Student: The target is L1c from Saccharomycetales: MAPNTSRKQKITKTFTVDVSSPVENGVFDPAAYAKYLIDHIKVEGAVGNLGNAVTVQENGSVVTVVSTTKFSGKYLKYLTKKYLKKNQLRDWIRFVSTKTNEYKLSFYQVTPEDEEEDEE

The starting binder is a nanobody: QVQLQESGGGLVQPGGSLRLSCAASGSSIRNNILGWYRQAPGKQREQVATILVNGITLYADSVKGRFTISRDNAKNTVYLQMNSLKPEDTAVYYCNALSRIAPGRLRDSWGQGTQVTVSS

Where do they meet?

Tutor: The site spans target Asn25 to Asp29, Lys86 to Arg94, and Phe107 onward into the acidic tail. Numbering is sequential along each chain, with no antibody scheme. All structures and outcomes here are computed, and none is confirmed by experiment.

Student: The first round is I33R+N54D+L58K. Binder Ile33 in CDR1 touches target Val27 and Trp92; in CDR2, Asn54 touches Gln88 and Leu58 touches Val27. Gain or loss?

Tutor: A predicted loss, with no reliable placement of the binder. Charges beside nonpolar Val27 and Trp92 may be costly, though no single replacement can be blamed.

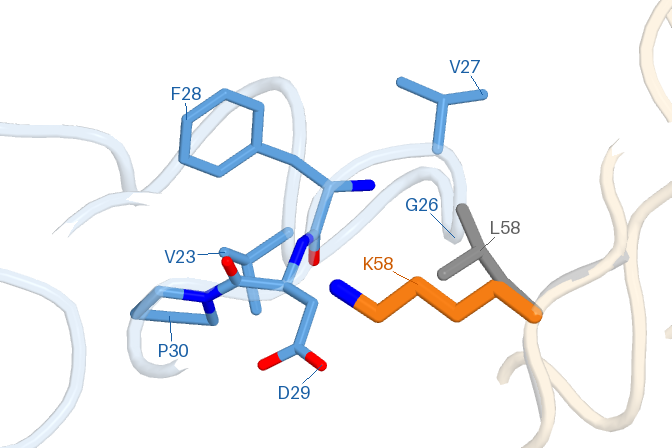
L58K near target Val27 and Asp29, overlaid on the parent's pose, with the old side chain gray, the new orange and target residues blue. Dashes in these pictures mark polar contacts in a single prediction; only those that persist from model to model count as bonds in the text.

Student: Consider N54S+S99R+I101T. Binder Asn54 meets target Gln88, while CDR3's Ser99 and Ile101 graze Trp92 and Thr111. Does it raise, lower or preserve binding?

Tutor: It is predicted to preserve it, so the parent sequence stays. Ser54 keeps the Gln88 contact, and Arg99 forms a salt bridge with target Glu113, but two backbone hydrogen bonds to Gln109 disappear, perhaps offsetting that.

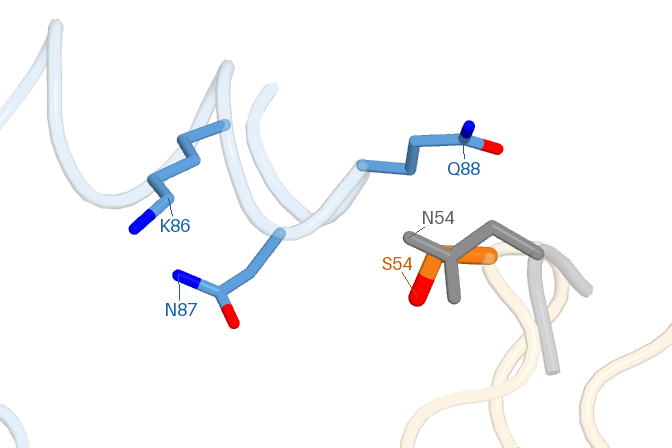
N54S beside target Lys86, Asn87 and Gln88.

Student: Verdict on L58N+S99L+G104T? Binder Leu58 rests on target Val27, Ser99 brushes Trp92, and CDR3's Gly104 pairs backbones with Gln109.

Tutor: Neutral in the prediction, and not kept. Asn58 hydrogen-bonds to the target's Gly26 backbone, while Thr104 loses the pairing with Gln109, plausibly an even trade.

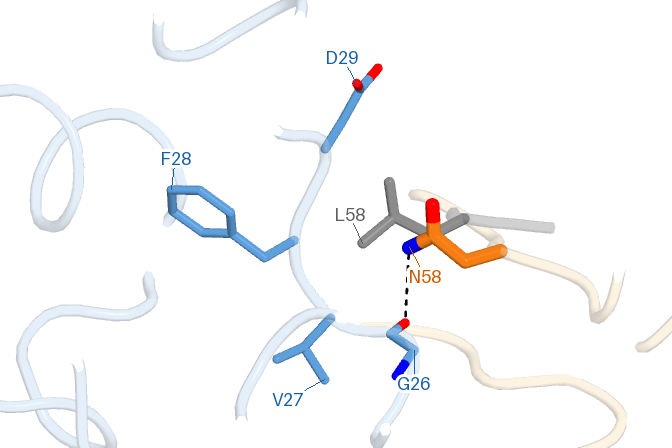
L58N beside target Gly26 to Asp29.

Student: Binder Leu52 in CDR2 lies against target Val27 and Leu89. True or false: L52F weakens binding.

Tutor: True, as modelled, and no dependable pose emerges. The ring is probably too bulky for that space.

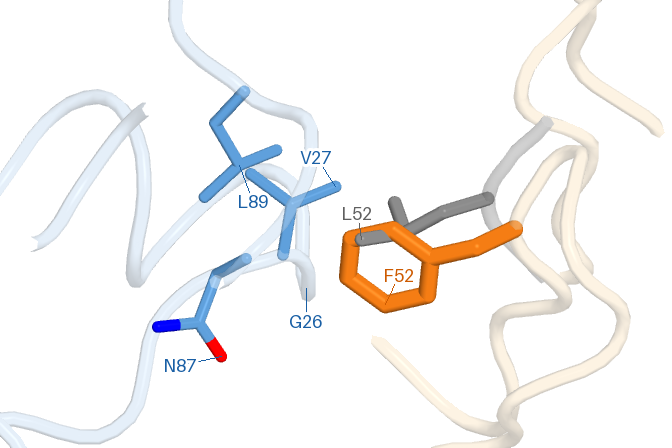
L52F among target Gly26, Val27, Asn87 and Leu89.

Student: Is R100L+P103R+L106Y likely to be harmful? In CDR3, Arg100 touches target Asp91 and Trp92, and Pro103 has no lasting contact. Leu106 touches Trp92, Phe107, Tyr108 and Val110, pairing backbones with Gln109 and Thr111.

Tutor: No, a large gain is predicted, and this becomes the parent sequence. The pose shifts: Tyr106 hydrogen-bonds to target Asn25, lies against Trp92 and Phe107, and pairs backbones with Tyr108 and Val110. Leu100 keeps its predecessor's contacts, and Arg103 approaches the like-charged target Arg90. The new backbone register may fit better, but this round cannot divide the credit.

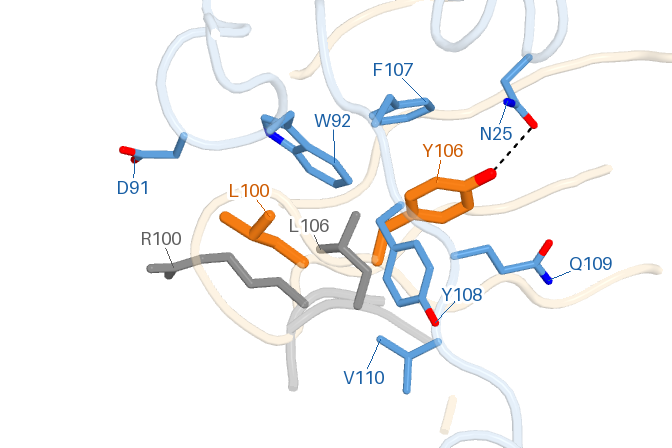
L106Y and R100L with target Asn25, Asp91, Trp92 and Phe107 to Val110.

Student: Binder Gly104 now pairs backbones with target Asp91 and Tyr108. Is G104I a gain or a loss?

Tutor: A large predicted loss, leaving no trustworthy pose. Isoleucine branches close to the backbone, which may disturb the loop in this arrangement. Branched threonine was tolerated, but in the earlier pose and alongside other replacements.

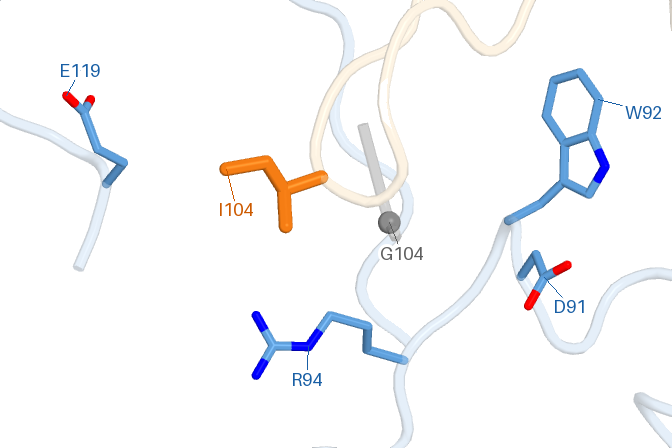
G104I overlaid on the parent's pose, near target Asp91, Trp92 and Arg94.

Student: Consider D108T, in CDR3, where the aspartate hydrogen-bonds to target Gln109. What happens to binding?

Tutor: Predicted binding rises, and Thr108 joins the parent sequence. The same hydrogen bond remains, so the contacts don't explain it. Shedding negative charge near the target's acidic tail might help.

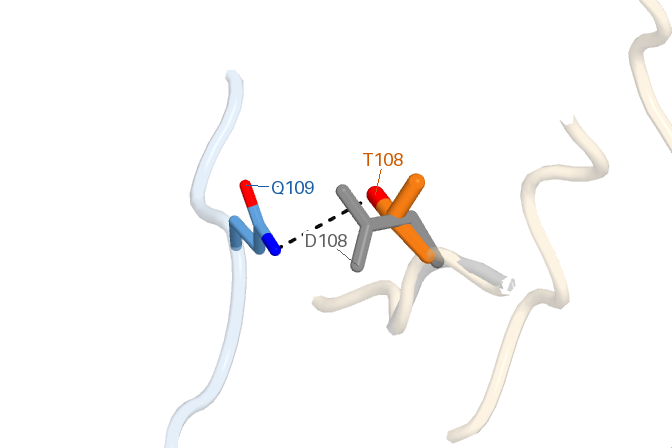
D108T beside target Gln109.

Student: Verdict on L98I+Y106M+R107Y, all in CDR3? Leu98 and Tyr106 both touch target Trp92 and Phe107, and Arg107 forms a salt bridge with Glu115.

Tutor: Strongly detrimental in the prediction, with no settled pose. The ring at 106 and the charge at 107 go together, and either could matter, as could the reshaping at 98.

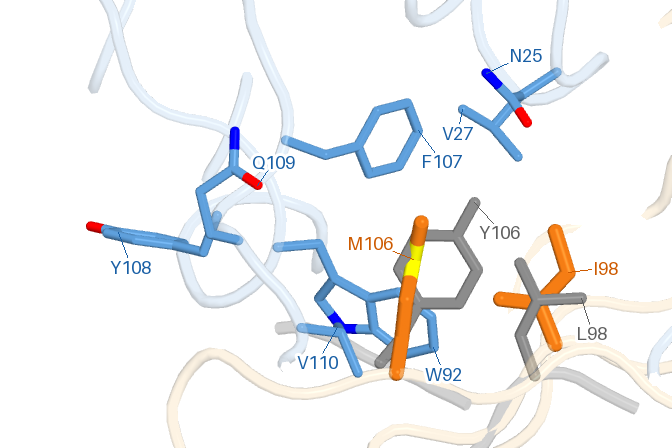
Y106M and L98I near target Trp92, Phe107 and Tyr108.

Student: True or false: I56E+R103P+Y106N weakens binding. CDR2's Ile56 touches target Asn87, Arg103 touches Asp91 near Arg90 and Arg94, and Tyr106 lies against Trp92 and Phe107.

Tutor: True, predicted binding is much weaker. The binder docks differently: Asn106 meets target Val27 and Leu89, Pro103 skims Asp29 and Ala32, and Glu56 has no stable partner. CDR3 may have lost its anchor.

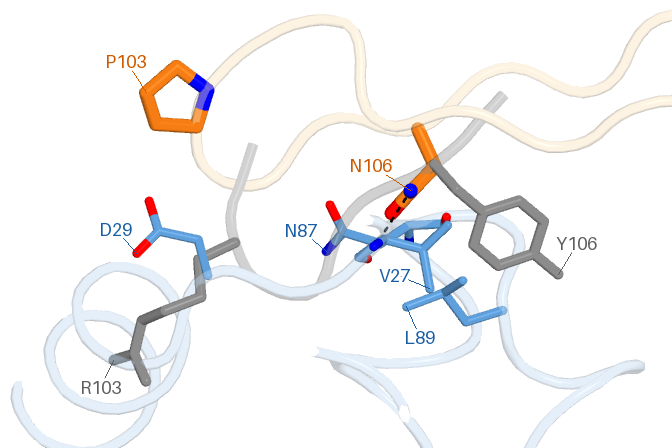
Y106N and R103P near target Val27, Asp29 and Leu89, with the old binder overlaid on the new pose.

Student: Is N32D+G104Y likely to hurt? CDR1's Asn32 has no regular target contact, and Gly104 pairs backbones with target Asp91 and Tyr108.

Tutor: No, it is predicted to help, and both replacements enter the parent sequence. Tyr104 keeps the Asp91 pairing, hydrogen-bonds to target Arg90, and lies against Asp91, Ile93 and Arg94. Asp32 makes no steady contact, so tyrosine is the likelier contributor. Bulk alone was apparently not isoleucine's problem.

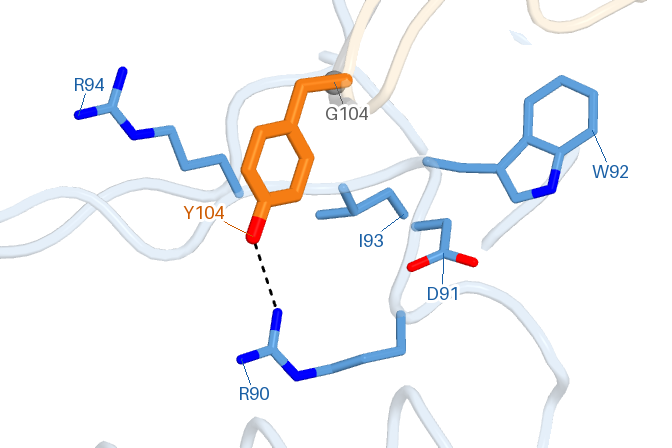
G104Y against target Arg90 to Arg94.

Student: Binder Leu98 and Tyr106 share target Trp92 and Phe107. Is L98K+Y106W a gain or a loss?

Tutor: Seemingly a wash in the prediction, so it is set aside. Trp106 keeps the packing and backbone pairing and also touches target Asn25, while binder Thr108 loses its hydrogen bond. Lys98 still touches both rings, presumably through its hydrocarbon stem. Another large aromatic seems acceptable at 106.

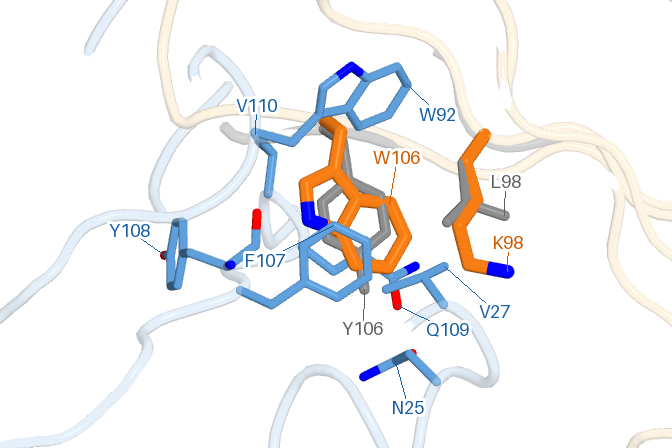
Y106W and L98K near target Asn25, Trp92 and Phe107.

Student: Consider I33P+Y106I. Binder Ile33 touches target Val27 and Trp92; Tyr106 covers Trp92 and Phe107 to Gln109. Does binding rise, fall or hold?

Tutor: It is predicted to fall. Pro33 retains its contacts, but Ile106 no longer packs against target Tyr108, and binder Gln47, Leu52 and Leu58 each lose a contact. Either replacement could be loosening the fit.

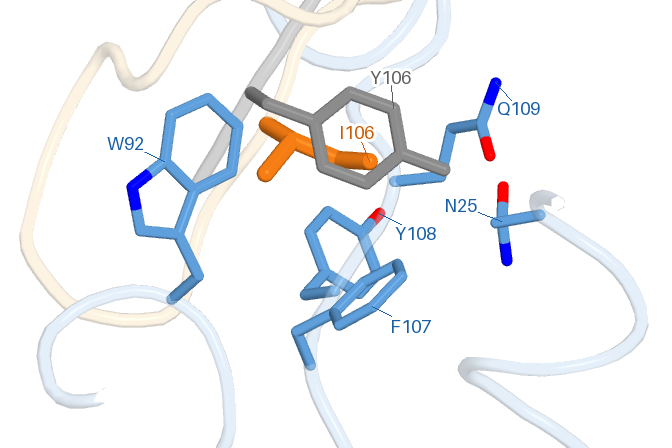
Y106I with target Asn25, Trp92 and Phe107 to Gln109.

Student: Verdict on S99G+Y104M+Y106R? Binder Ser99 grazes target Trp92, Tyr104 engages Arg90 to Arg94, and Tyr106 rests on Trp92 and Phe107.

Tutor: Severely detrimental, as computed, with no convincing pose. Removing both rings probably costs packing, and glycine may make the loop floppier.

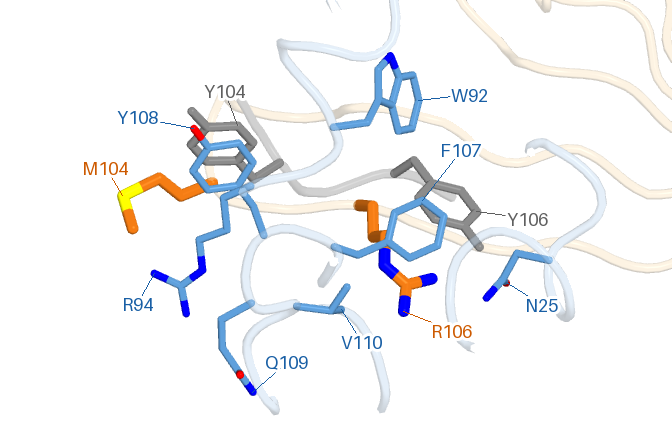
Y106R and Y104M near target Trp92, Arg94 and Phe107.

Student: True or false: T50H+N54Q+Y106H weakens binding. CDR2's Thr50 and Asn54 hydrogen-bond to the backbones of target Gly26 and Lys86, and Tyr106 rests on Trp92 and Phe107.

Tutor: True, the predicted drop is large and the placement uncertain. Longer side chains may miss those backbone bonds, and histidine offers a smaller, more polar ring at 106. The effects cannot be separated.

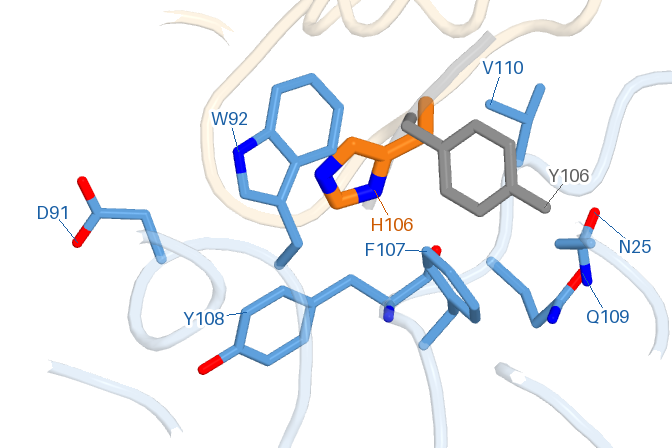
Y106H near target Asn25, Trp92 and Phe107.

Student: Is T50D alone likely to be harmful, given Thr50's hydrogen bond to target Gly26?

Tutor: Yes, very harmful in the prediction. Asp50 still touches Gly26 but loses the bond, and binder Arg105 leaves target Tyr108. Threonine's hydroxyl can donate to a backbone carbonyl, whereas charged aspartate cannot, which probably explains the cost.

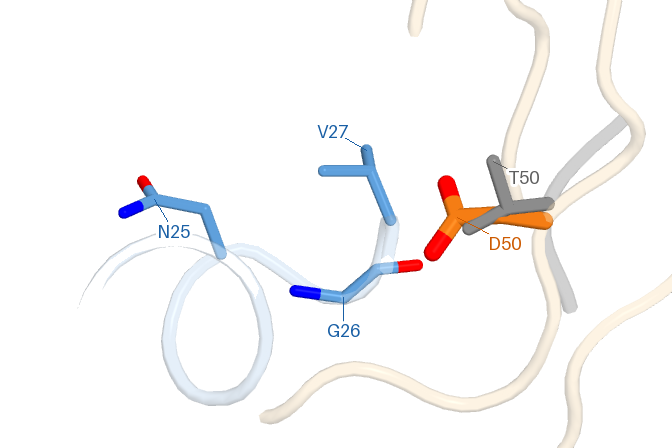
T50D beside target Asn25, Gly26 and Val27.

Student: Y106L restores the original leucine where tyrosine covers target Trp92 and Phe107 to Gln109. Gain or loss?

Tutor: A large predicted loss. Leu106 still touches Trp92 and Phe107, but the pose shifts and its backbone pairing slips from target Tyr108 and Val110 back to Gln109 and Thr111. This isolates the tyrosine's value and suggests its ring helps hold the register.

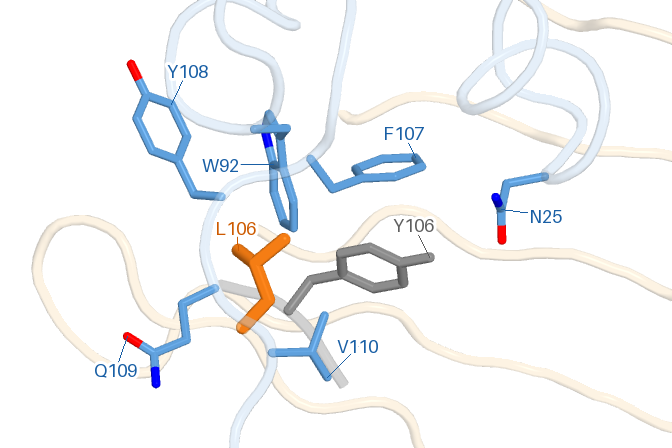
Y106L with target Asn25, Trp92 and Phe107 to Val110.

Student: Consider I56K+Y106I+T108R. Binder Ile56 touches target Asn87, Tyr106 pairs with Tyr108 and Val110, and Thr108 hydrogen-bonds to Gln109. What does it do to binding?

Tutor: It lowers predicted binding sharply. Lys56 and Arg108 hydrogen-bond to target Asn87 and Asn25, but Ile106 slips into the old register, and framework Tyr37 loses its bond to Asn25. The new bonds apparently cannot compensate.

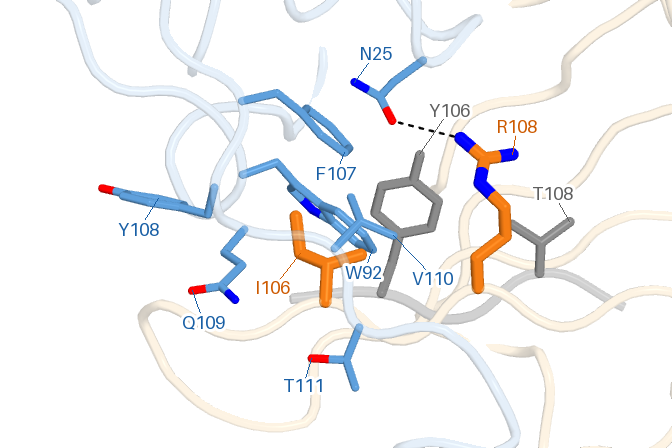
Y106I and T108R with target Asn25, Trp92 and Phe107 to Thr111.

Student: Verdict on Y104G, where the binder's tyrosine engages target Arg90, Asp91, Ile93 and Arg94?

Tutor: Detrimental in the prediction. Gly104 pairs backbones with Asp91 and Tyr108, but the side-chain contacts vanish. Since Asp32 remains, this supports crediting Tyr104 for the earlier gain.

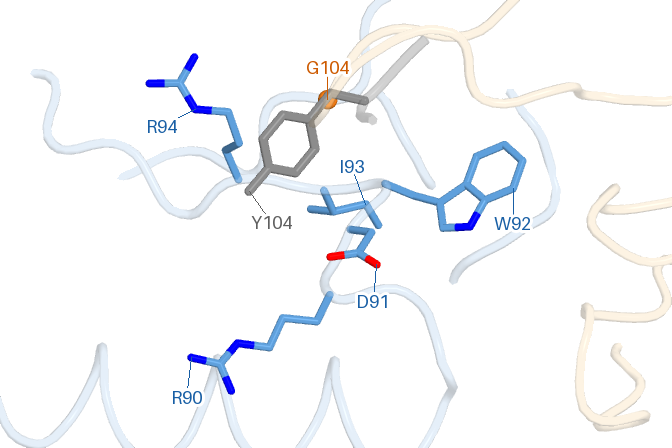
Y104G beside target Arg90 to Arg94.

Student: Which design comes out best, and what does this target want?

Tutor: The best carries N32D+R100L+P103R+G104Y+L106Y+D108T, with a confidently modelled interface and far better predicted binding than the start: QVQLQESGGGLVQPGGSLRLSCAASGSSIRNDILGWYRQAPGKQREQVATILVNGITLYADSVKGRFTISRDNAKNTVYLQMNSLKPEDTAVYYCNALSLIARYRYRTSWGQGTQVTVSS

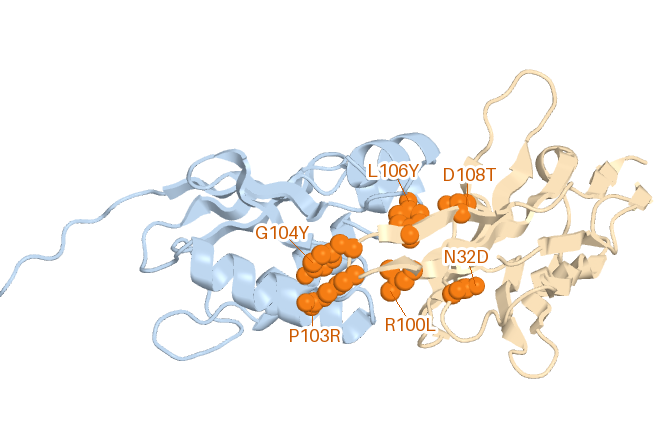
The final complex, target pale blue and binder pale orange, with side chains that differ from the start as orange spheres.

Tutor: The predictions favor a large aromatic at binder 106, tyrosine or perhaps tryptophan, against target Trp92 and Phe107, with backbone pairing to Tyr108 and Val110. They also favor tyrosine at 104, reaching target Arg90 to Arg94, threonine at 50 for the Gly26 backbone, and threonine over aspartate at 108.

Binder Ile33, Leu52, Leu58, Leu98 and Leu100 provide nonpolar packing around target Val27, Leu89 and Trp92. Binder Arg105 and Arg107 form salt bridges with target Asp118 and Glu115, though neither is tested alone.

The clearest things to avoid, by these predictions, are leucine at 106, isoleucine or glycine at 104, aspartate at 50 and phenylalanine at 52.